# Fitting an antibody to a WGR domain

How do you cover a protein surface where aromatic rings lie among acidic and basic side chains? The rings offer good packing, but each charge buried along with them gives up water and needs a polar partner in return. That is the problem posed by our target, a WGR domain-containing protein from Cyanophyceae.

Target sequence: MGRIAYQFKLWKSAEWRRGERVYWCEVKQDLFGSWVVLRHWRGVKSGKWGMKETVCESYADAETLFEVVAKRREKRNYVRVEG

Starting antibody Fv: VH: QVQLPESGPRLVKPSETLSLTCSVSGESIQKLSLAWTWIRQHPGKGLEWIGNIFGTGSTIYSPSLKTRLTISIDTSKNQFYLRLNSATAADTAVYYCARAIGFYSGGIPQAYVMDVWGQGTTVTVSS VL: DIVMTQSPLSLPVTPGEPASISCRSSQSLRLNEVNNSLDWYLQKPGQSPQLLIYLASNRASGVPDRFSGSGSGTYFTLKISRVEAEDVGVYYCMQSLHDLYTFGQGTKVEIK

Modelled complex:
Amino acid sequence: MGRIAYQFKLWKSAEWRRGERVYWCEVKQDLFGSWVVLRHWRGVKSGKWGMKETVCESYADAETLFEVVAKRREKRNYVRVEG
Amino acid sequence: QVQLPESGPRLVKPSETLSLTCSVSGESIQKLSLAWTWIRQHPGKGLEWIGNIFGTGSTIYSPSLKTRLTISIDTSKNQFYLRLNSATAADTAVYYCARAIGFYSGGIPQAYVMDVWGQGTTVTVSS
Amino acid sequence: DIVMTQSPLSLPVTPGEPASISCRSSQSLRLNEVNNSLDWYLQKPGQSPQLLIYLASNRASGVPDRFSGSGSGTYFTLKISRVEAEDVGVYYCMQSLHDLYTFGQGTKVEIK
Repeated sequence: MGRIAYQFKLWKSAEWRRGERVYWCEVKQDLFGSWVVLRHWRGVKSGKWGMKETVCESYADAETLFEVVAKRREKRNYVRVEG
Repeated sequence: QVQLPESGPRLVKPSETLSLTCSVSGESIQKLSLAWTWIRQHPGKGLEWIGNIFGTGSTIYSPSLKTRLTISIDTSKNQFYLRLNSATAADTAVYYCARAIGFYSGGIPQAYVMDVWGQGTTVTVSS
Repeated sequence: DIVMTQSPLSLPVTPGEPASISCRSSQSLRLNEVNNSLDWYLQKPGQSPQLLIYLASNRASGVPDRFSGSGSGTYFTLKISRVEAEDVGVYYCMQSLHDLYTFGQGTKVEIK
């Protein structure tokens, strides 16, 4: 039986808002221990939401994608409120 | 760090509604990757799962309580709630709230793990 | 519902000696080749439960290495290699397969 090292201290997330829209991006490990970038979003009034998981080859790749997402949120006039 | 204090009336009369609040700090309850959980423990007994609510507002309830149970969320206050209608003495218990971390495969949560628990609040249902 | 059965229900221990608690499920808890949706919680006297072991074999943060979990499918074991006085309390296994959680009855560990 194998074990997976979950490095919780490296997990991170951030939250952005634009009006009634909320967007999250998380760097974490999936069930297999692979580094993933989990993105999810919601319209608070509409209740519509979505989620996208991207499996990355490394923590460094996940962190790079996280920063790309962060810059894209800023370009789309989202304000970072947490993370 | 994440903290989950429970609050609400400690004494509830039979037939009335048992209502509790879990106030979440250090984490957004809107995160779709998490679940928020109520658990109870009757005097001298083991743990009983009550139900989950997700950031979406979706809920899953214990079948034994489903007909009387409502779990809800207030994202503006970062709180989630337990309402149990038609309380009886059998609902006397310590009530805990907890955060559940999801473990994913293919973008779908496969397991949830309760890694942070509140301190618990005792509710007595008595005349 | 998935029924979780623990054995023993009461486990008197002598400090310094090993202890073992088993948990059986009425259905397989296997998620993949490695992971099972089975967790262990410890409730120390007067405290709320705390996570000890998750996904059958992973120690939660801050849990001493004398605790280990093993098993797969329908049979799981929690072991304490050398019991300490602070390890007293009630141990629960729990399954979260398909988001309907059930706990075992609990195993009360106490000093002889």

Residues are numbered sequentially along each chain, without an antibody numbering scheme. In each round, a script mutates the running best and the variant is compared with it. All structures and binding changes here are computed predictions, unconfirmed by measurement.

## Round 1: Heavy-chain Gln30Glu and Thr56Asn, light-chain Arg30Gln

Heavy-chain Gln30, in CDR-H1, rests on target Trp24, and Thr56, in CDR-H2, on target Trp49. Light-chain Arg30 has no stable contact. Predicted affinity after these mutations stands above that of the starting design, and all three are kept.

Glu30 forms salt bridges with target Arg17 and Arg42 and packs against Trp49, while heavy-chain Ser28 picks up Trp24. Asn56 stays on Trp49, and light-chain Gln30 remains unengaged. The two arginines plausibly outweigh repulsion from nearby target Glu15, though no mutation is tested alone.

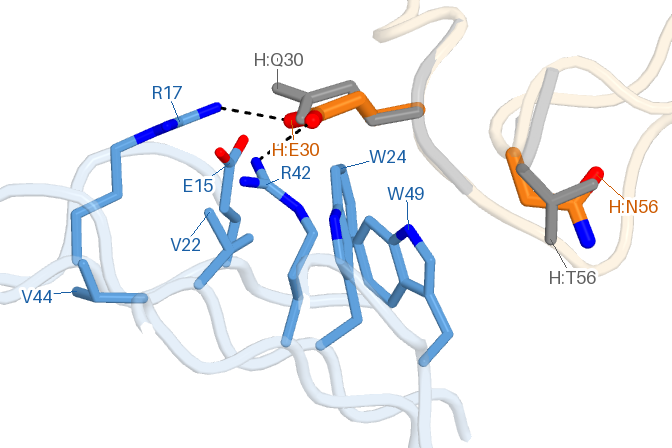
Heavy-chain Gln30Glu and Thr56Asn near target Arg17, Trp24, Arg42 and Trp49, with old side chains gray, new ones orange and target residues blue. In every panel, a dashed line is a polar contact in that particular model; the text counts only contacts that most of the models share.

## Round 2: Heavy-chain Ser28Pro, light-chain Ser57Gly

Heavy-chain Ser28 lies against target Trp24, and light-chain Ser57, in CDR-L2, hydrogen-bonds to target Arg3. The variant is predicted to bind about equally well, so the running best stays.

Pro28 moves to target Glu82, while heavy-chain Glu30 trades Trp49 for Trp24. Gly57 bonds to Arg3 through its backbone. These exchanges may simply balance out.

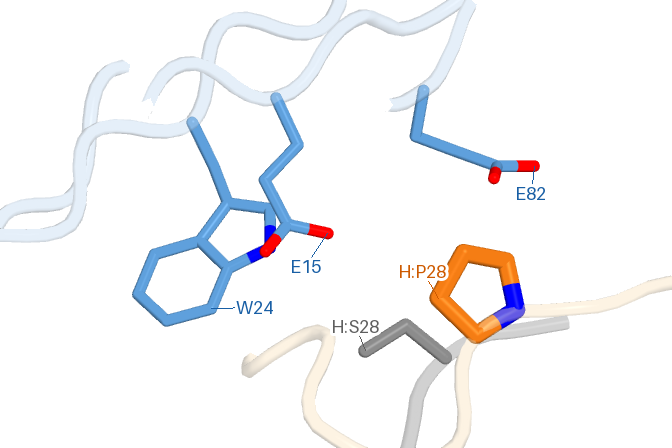
Heavy-chain Ser28Pro with target Glu15, Trp24 and Glu82.

## Round 3: Heavy-chain Asn56Trp, light-chain Leu31Ile

Heavy-chain Asn56 touches target Trp49, and light-chain Leu31, in CDR-L1, meets the target's own Leu31. Binding-wise, the variant is predicted to be severely impaired.

The complex cannot be modelled reliably. A bulky indole or a branch nearer the backbone could spoil the fit, but there are no trustworthy contacts to check.

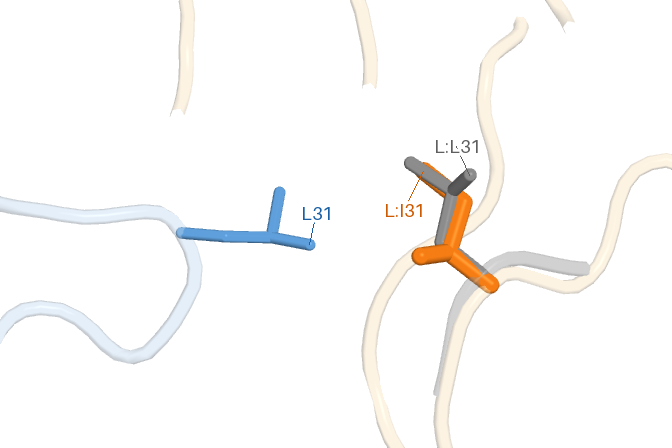
Light-chain Leu31Ile beside target Leu31.

## Round 4: Heavy-chain Ile101Phe, light-chain Asn35Lys

Heavy-chain Ile101, in CDR-H3, packs against target Trp11. Light-chain Asn35 touches target Leu31 and hydrogen-bonds to its backbone. The model suggests that these mutations leave affinity far lower than before.

No dependable binding geometry emerges. Lysine would be a long, charged substitute for a compact amide, but the larger Phe101 could equally be responsible.

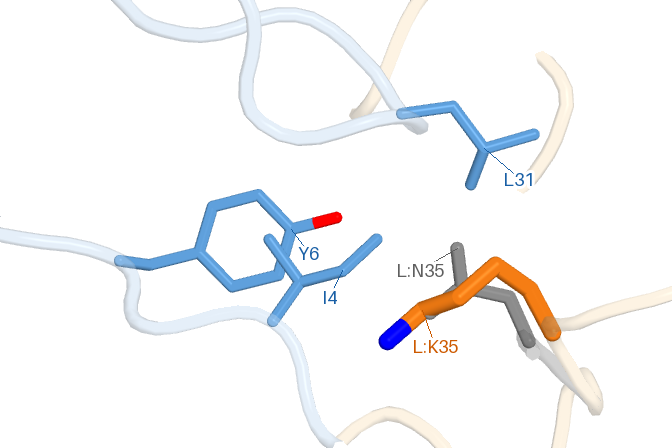
Light-chain Asn35Lys with target Ile4, Tyr6 and Leu31.

## Round 5: Heavy-chain Ser105Gly, light-chain Val34Arg

Heavy-chain Ser105 sits against target Leu31 and Phe32, and light-chain Val34 against target Met1 and Ile4. Under these mutations, predicted binding is better, and both carry forward.

Gly105 only grazes its old neighbors, Arg34 just brushes target Gly2, and light-chain Asn35 loses its hydrogen bond. The contacts do not explain the gain, though glycine might let CDR-H3 bend more comfortably.

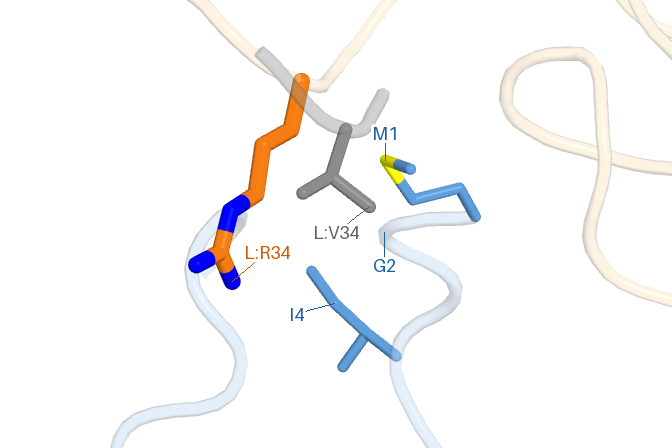
Light-chain Val34Arg with target Met1, Gly2 and Ile4.

## Round 6: Heavy-chain Tyr104Phe, light-chain Asn32Pro

Heavy-chain Tyr104 makes a backbone-to-backbone hydrogen bond with target Leu31 and packs against target Leu38. Light-chain Asn32 touches target Phe32. Computed affinity after the changes stands below that of the running best.

Both replacements keep those contacts, and others appear, so the cause is unclear. The missing tyrosine hydroxyl or proline's constraint on CDR-L1 might matter.

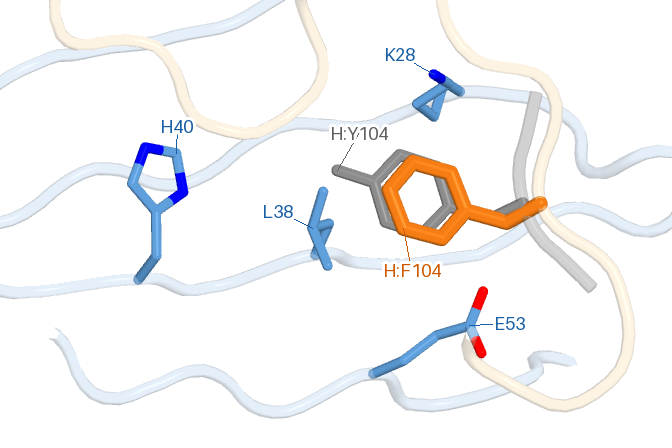
Heavy-chain Tyr104Phe among target Lys28, Leu38, His40 and Glu53.

## Round 7: Heavy-chain Met114Ile, light-chain Asn36Leu

Neither heavy-chain Met114, in CDR-H3, nor light-chain Asn36, in CDR-L1, has a lasting contact with the target. The variant is predicted to bind better and becomes the running best.

Ile114 stays off the target, and Leu36 only skims target Met1. However, light-chain Arg34 now packs against target Phe32, and light-chain Asn35 regains its bond to the target Leu31 backbone. The benefit may be indirect, through how the loops sit.

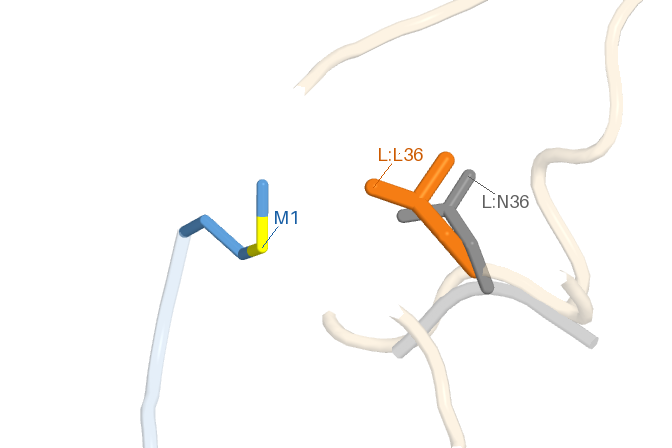
Light-chain Asn36Leu near target Met1.

## Round 8: Heavy-chain Asn56Asp and Gly107Asp, light-chain Ser61Phe

Heavy-chain Asn56 now only brushes target Trp49, and the backbone of heavy-chain Gly107 hydrogen-bonds to target Glu53. Light-chain Ser61 grazes target Phe8. In binding terms, the prediction is a badly impaired variant.

Its placement on the target is uncertain. Asp107 could bring a repelling carboxylate up to Glu53, but the other mutations remain suspects too.

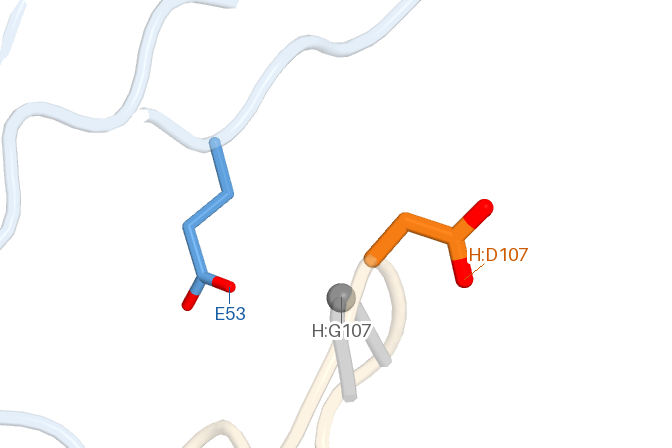
Heavy-chain Gly107Asp beside target Glu53.

## Round 9: Heavy-chain Tyr104Thr and Gly105Trp

Tyr104 holds the target Leu31 backbone and leans on target Leu38, while Gly105 makes slight contact with target Leu31 and Phe32. The model suggests that this pair leaves affinity lower than before.

Thr104 keeps the backbone bond and adds one to target Glu53, but gives up Leu38. Trp105 packs against target Asp30 and Phe32. Meanwhile, heavy-chain Lys31 loses its salt bridge to target Glu26, so the new bulk may be accommodated at a cost elsewhere.

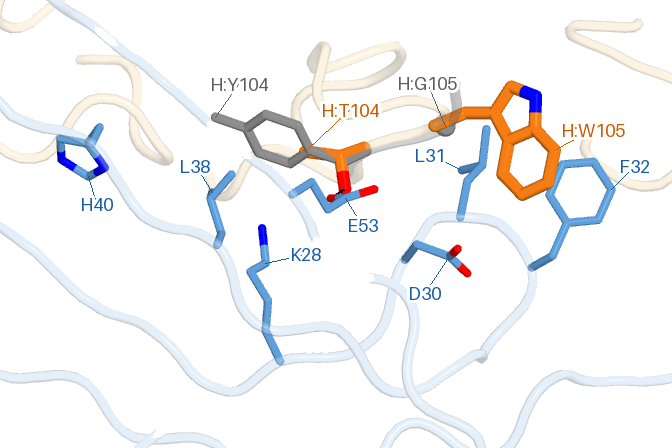
Heavy-chain Tyr104Thr and Gly105Trp with target Asp30, Leu31, Phe32, Leu38 and Glu53.

## Round 10: Light-chain Leu55Glu and Ser61Leu

In CDR-L2, Leu55 packs against target Leu31, and Ser61 lightly touches target Phe8. Under these mutations, expected binding is much worse.

Glu55 hardly reaches target Tyr6 and Leu31, and Leu61 finds no partner. Other light-chain contacts with target Phe32 and Tyr6 disappear. A carboxylate probably suits this greasy patch poorly, although Leu61 may contribute.

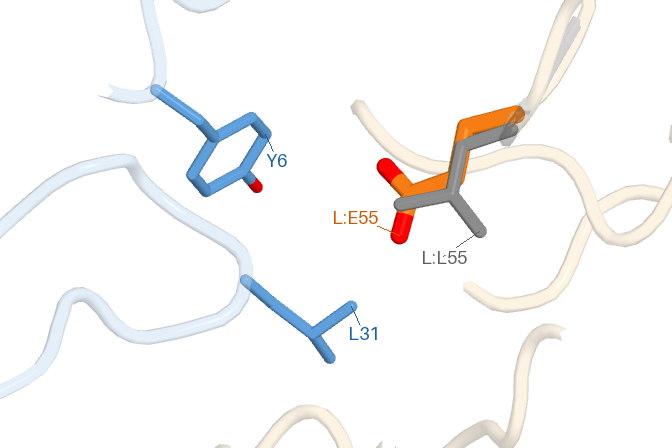
Light-chain Leu55Glu with target Tyr6 and Leu31.

## Round 11: Heavy-chain Glu30Asp, Leu32Ile and Ser33Asp

In CDR-H1, Glu30 pairs with target Arg17 and Arg42, Leu32 packs against target His40 and Trp49, and Ser33 hydrogen-bonds to target Glu26. Predicted affinity after these mutations stands far below that of the running best.

Ile32 keeps its contacts, but the shorter Asp30 loses Arg17 and Trp49. Asp33 gains a salt bridge to target Lys28 while placing its charge beside Glu26. Lost reach and added repulsion are both plausible causes.

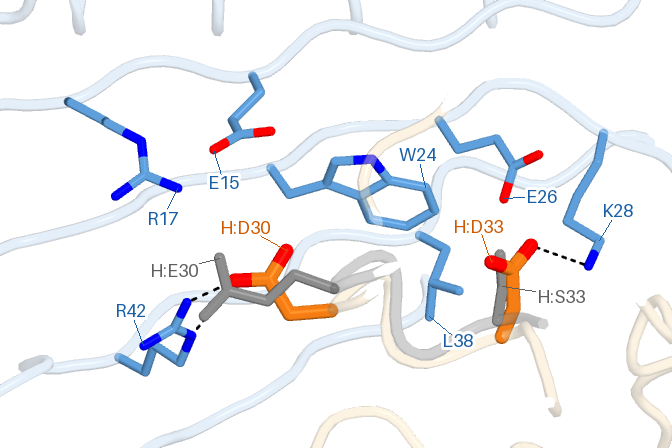
Heavy-chain Glu30Asp and Ser33Asp with target Arg17, Glu26, Lys28 and Arg42.

## Round 12: Heavy-chain Ser28Arg, light-chain Leu31Phe and Tyr54Arg

Heavy-chain Ser28 touches target Trp24, light-chain Leu31 touches target Leu31, and light-chain Tyr54, a framework residue, spans target Tyr6 and Phe8. The variant is predicted to bind far worse.

Arg28 lands near target Arg17, and heavy-chain Glu30 loses its bridge to target Arg42. Phe31 keeps its partner, but Arg54 loses Tyr6. Charge repulsion and reduced aromatic packing may both contribute.

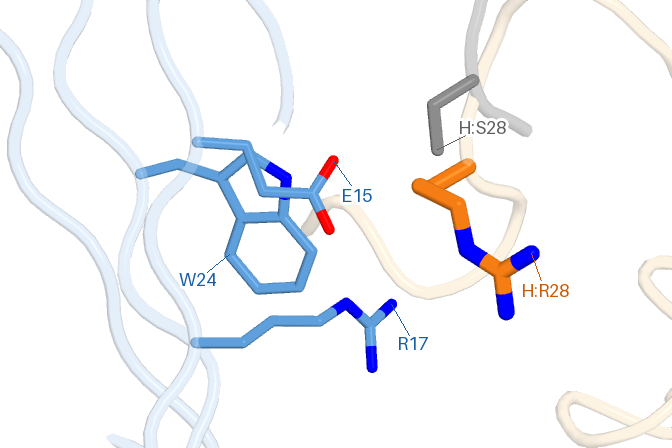
Heavy-chain Ser28Arg with target Glu15, Arg17 and Trp24.

## Round 13: Heavy-chain Glu30Ser, light-chain Arg59Lys

Heavy-chain Glu30 bridges target Arg17 and Arg42 and touches Trp49. Light-chain Arg59, in CDR-L2, sits near the like-charged target Arg3. Binding-wise, the modelled variant is greatly impaired.

Ser30 only grazes the arginines, while Lys59 preserves the charge near Arg3. Since the light-chain change is conservative, the lost salt bridges are the likelier cause.

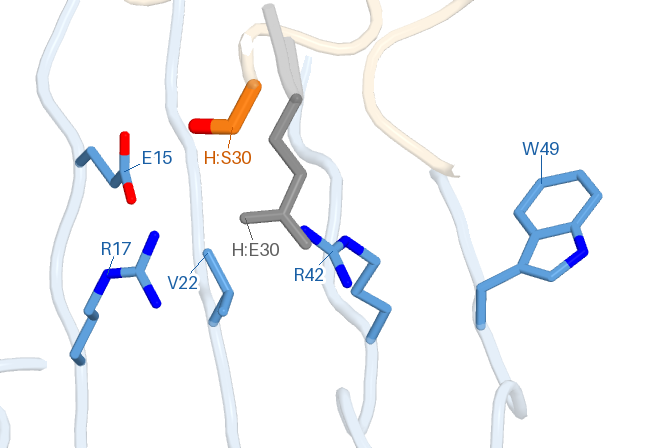
Heavy-chain Glu30Ser with target Arg17, Arg42 and Trp49.

## Round 14: Heavy-chain Leu34Phe, light-chain Glu33Asp

Heavy-chain Leu34, in CDR-H1, makes no regular target contact, and light-chain Glu33, in CDR-L1, just brushes target Phe32. The model suggests that these mutations leave affinity much lower than before.

Neither replacement engages the target. Light-chain Arg34 loses target Phe32, and other contacts reshuffle. This hardly explains so large a drop, though Phe34 might disturb the antibody's internal packing.

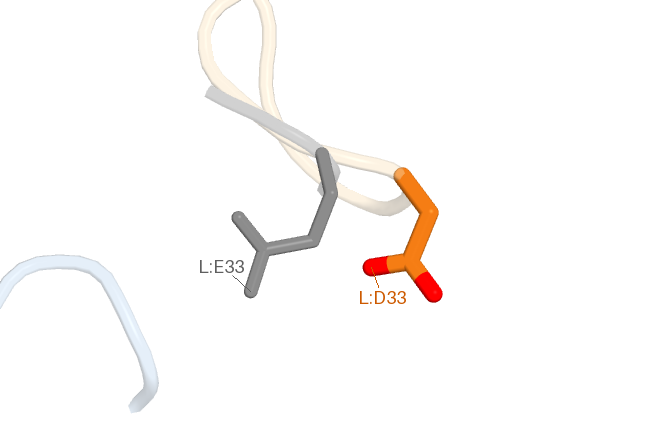
Light-chain Glu33Asp, with the old binder laid onto the new pose and no target residue close enough to draw.

## Round 15: Heavy-chain Leu32Gln, light-chain Arg59Glu

Heavy-chain Leu32 lies against target His40 and Trp49, and light-chain Arg59 is still close to target Arg3. Under these mutations, computed binding is better, and both are kept.

Gln32 retains both contacts, although heavy-chain Ile101 leaves target Trp11. Glu59 only just reaches Arg3 and forms no salt bridge. Removing a repulsion that both arginine and lysine present is a plausible benefit, but Gln32 may share the credit.

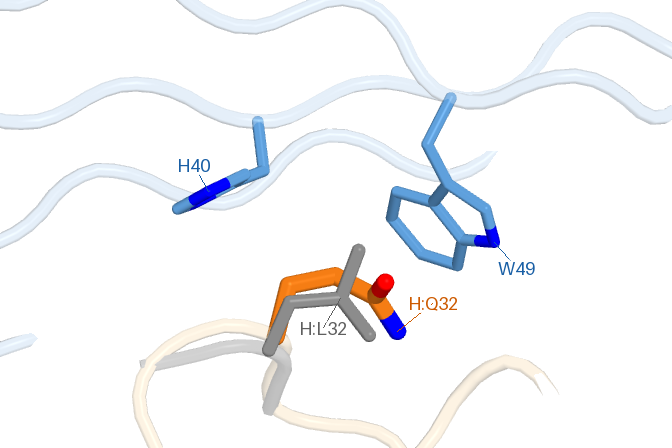
Heavy-chain Leu32Gln with target His40 and Trp49.

## Round 16: Heavy-chain Ser28Met and Asn56Ile

Ser28 rests on target Trp24, and Asn56 skims target Trp49. Predicted affinity after these mutations stands far below that of the running best.

Met28 shifts to target Glu15 and Glu82, and Ile56 grazes target Arg42. Heavy-chain Glu30 loses its Arg42 bridge, and both it and heavy-chain Gln32 lose Trp49. Either mutation may be unsettling CDR-H1.

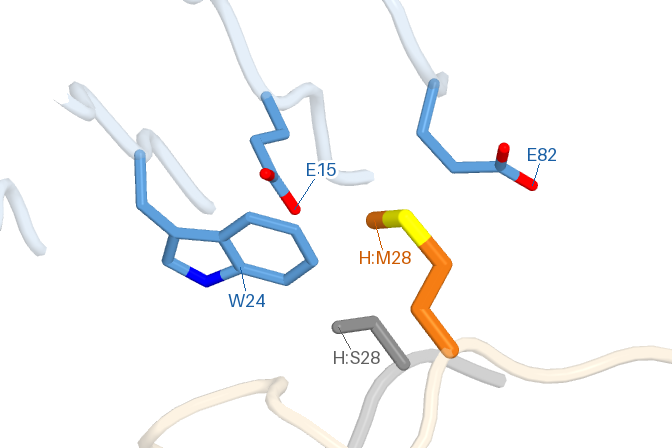
Heavy-chain Ser28Met with target Glu15, Trp24 and Glu82.

## Round 17: Heavy-chain Ser28His, light-chain Asn35Tyr

Heavy-chain Ser28 contacts target Trp24, and light-chain Asn35 touches target Leu31 and bonds to its backbone. The variant is predicted to bind much worse.

The model finds no convincing arrangement of the complex. Both mutations put rings where small polar side chains sat, so crowding is possible at either position.

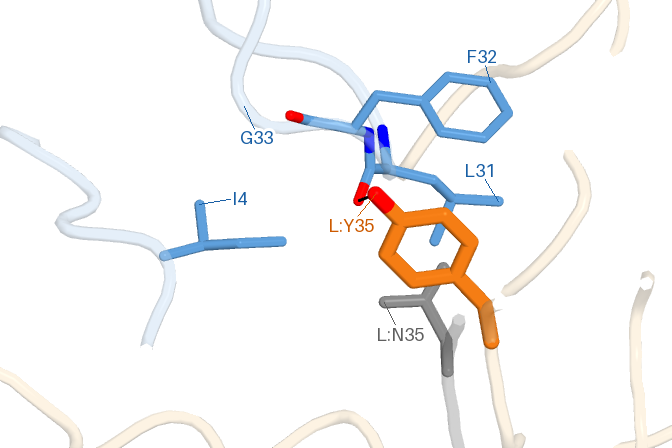
Light-chain Asn35Tyr with target Ile4, Leu31, Phe32 and Gly33.

## The resulting design and what the target wants

The best design comes from round 15 and is predicted to bind far better than the start, with a confidently modelled interface. It carries heavy-chain Gln30Glu, Leu32Gln, Thr56Asn, Ser105Gly and Met114Ile, plus light-chain Arg30Gln, Val34Arg, Asn36Leu and Arg59Glu.

Final sequence: VH: QVQLPESGPRLVKPSETLSLTCSVSGESIEKQSLAWTWIRQHPGKGLEWIGNIFGNGSTIYSPSLKTRLTISIDTSKNQFYLRLNSATAADTAVYYCARAIGFYGGGIPQAYVIDVWGQGTTVTVSS VL: DIVMTQSPLSLPVTPGEPASISCRSSQSLQLNERNLSLDWYLQKPGQSPQLLIYLASNEASGVPDRFSGSGSGTYFTLKISRVEAEDVGVYYCMQSLHDLYTFGQGTKVEIK

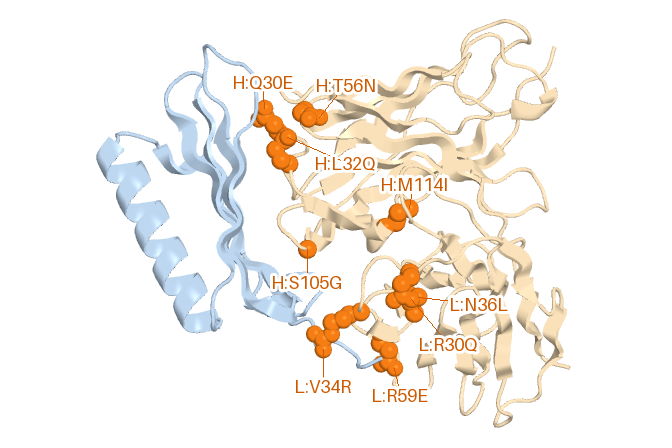
The whole final complex, with the target pale blue, the binder pale orange and side chains that differ from the start as orange spheres.

Because mutations came in groups, preferences at single positions are inferences. On the heavy chain, the predictions favor an acid at position 30 long enough to reach target Arg17 and Arg42. Beside it, Lys31 and neutral Ser33 satisfy target Glu26, and Gln32 covers target His40 and Trp49.

In CDR-H3, they favor keeping aromatics among glycines. Phe103, never mutated here, packs against target Tyr6, Phe8, Trp11 and Leu31, while Tyr104 holds the target Leu31 backbone and Leu38. Gly102 and Gly107 offer backbone bonds to target Lys28 and Glu53, and position 105 fares best in designs with glycine.

On the light chain, they favor Leu31 and the compact amide Asn35 against target Leu31, Asn32 and Arg34 against target Phe32, and aromatic Tyr54 across target Tyr6 and Phe8.

The predictions argue against large side chains at heavy-chain 28 and 56, acids facing target Glu26 or Glu53, bases facing target Arg3 or Arg17, and charges at light-chain 54 and 55 on the hydrophobic patch.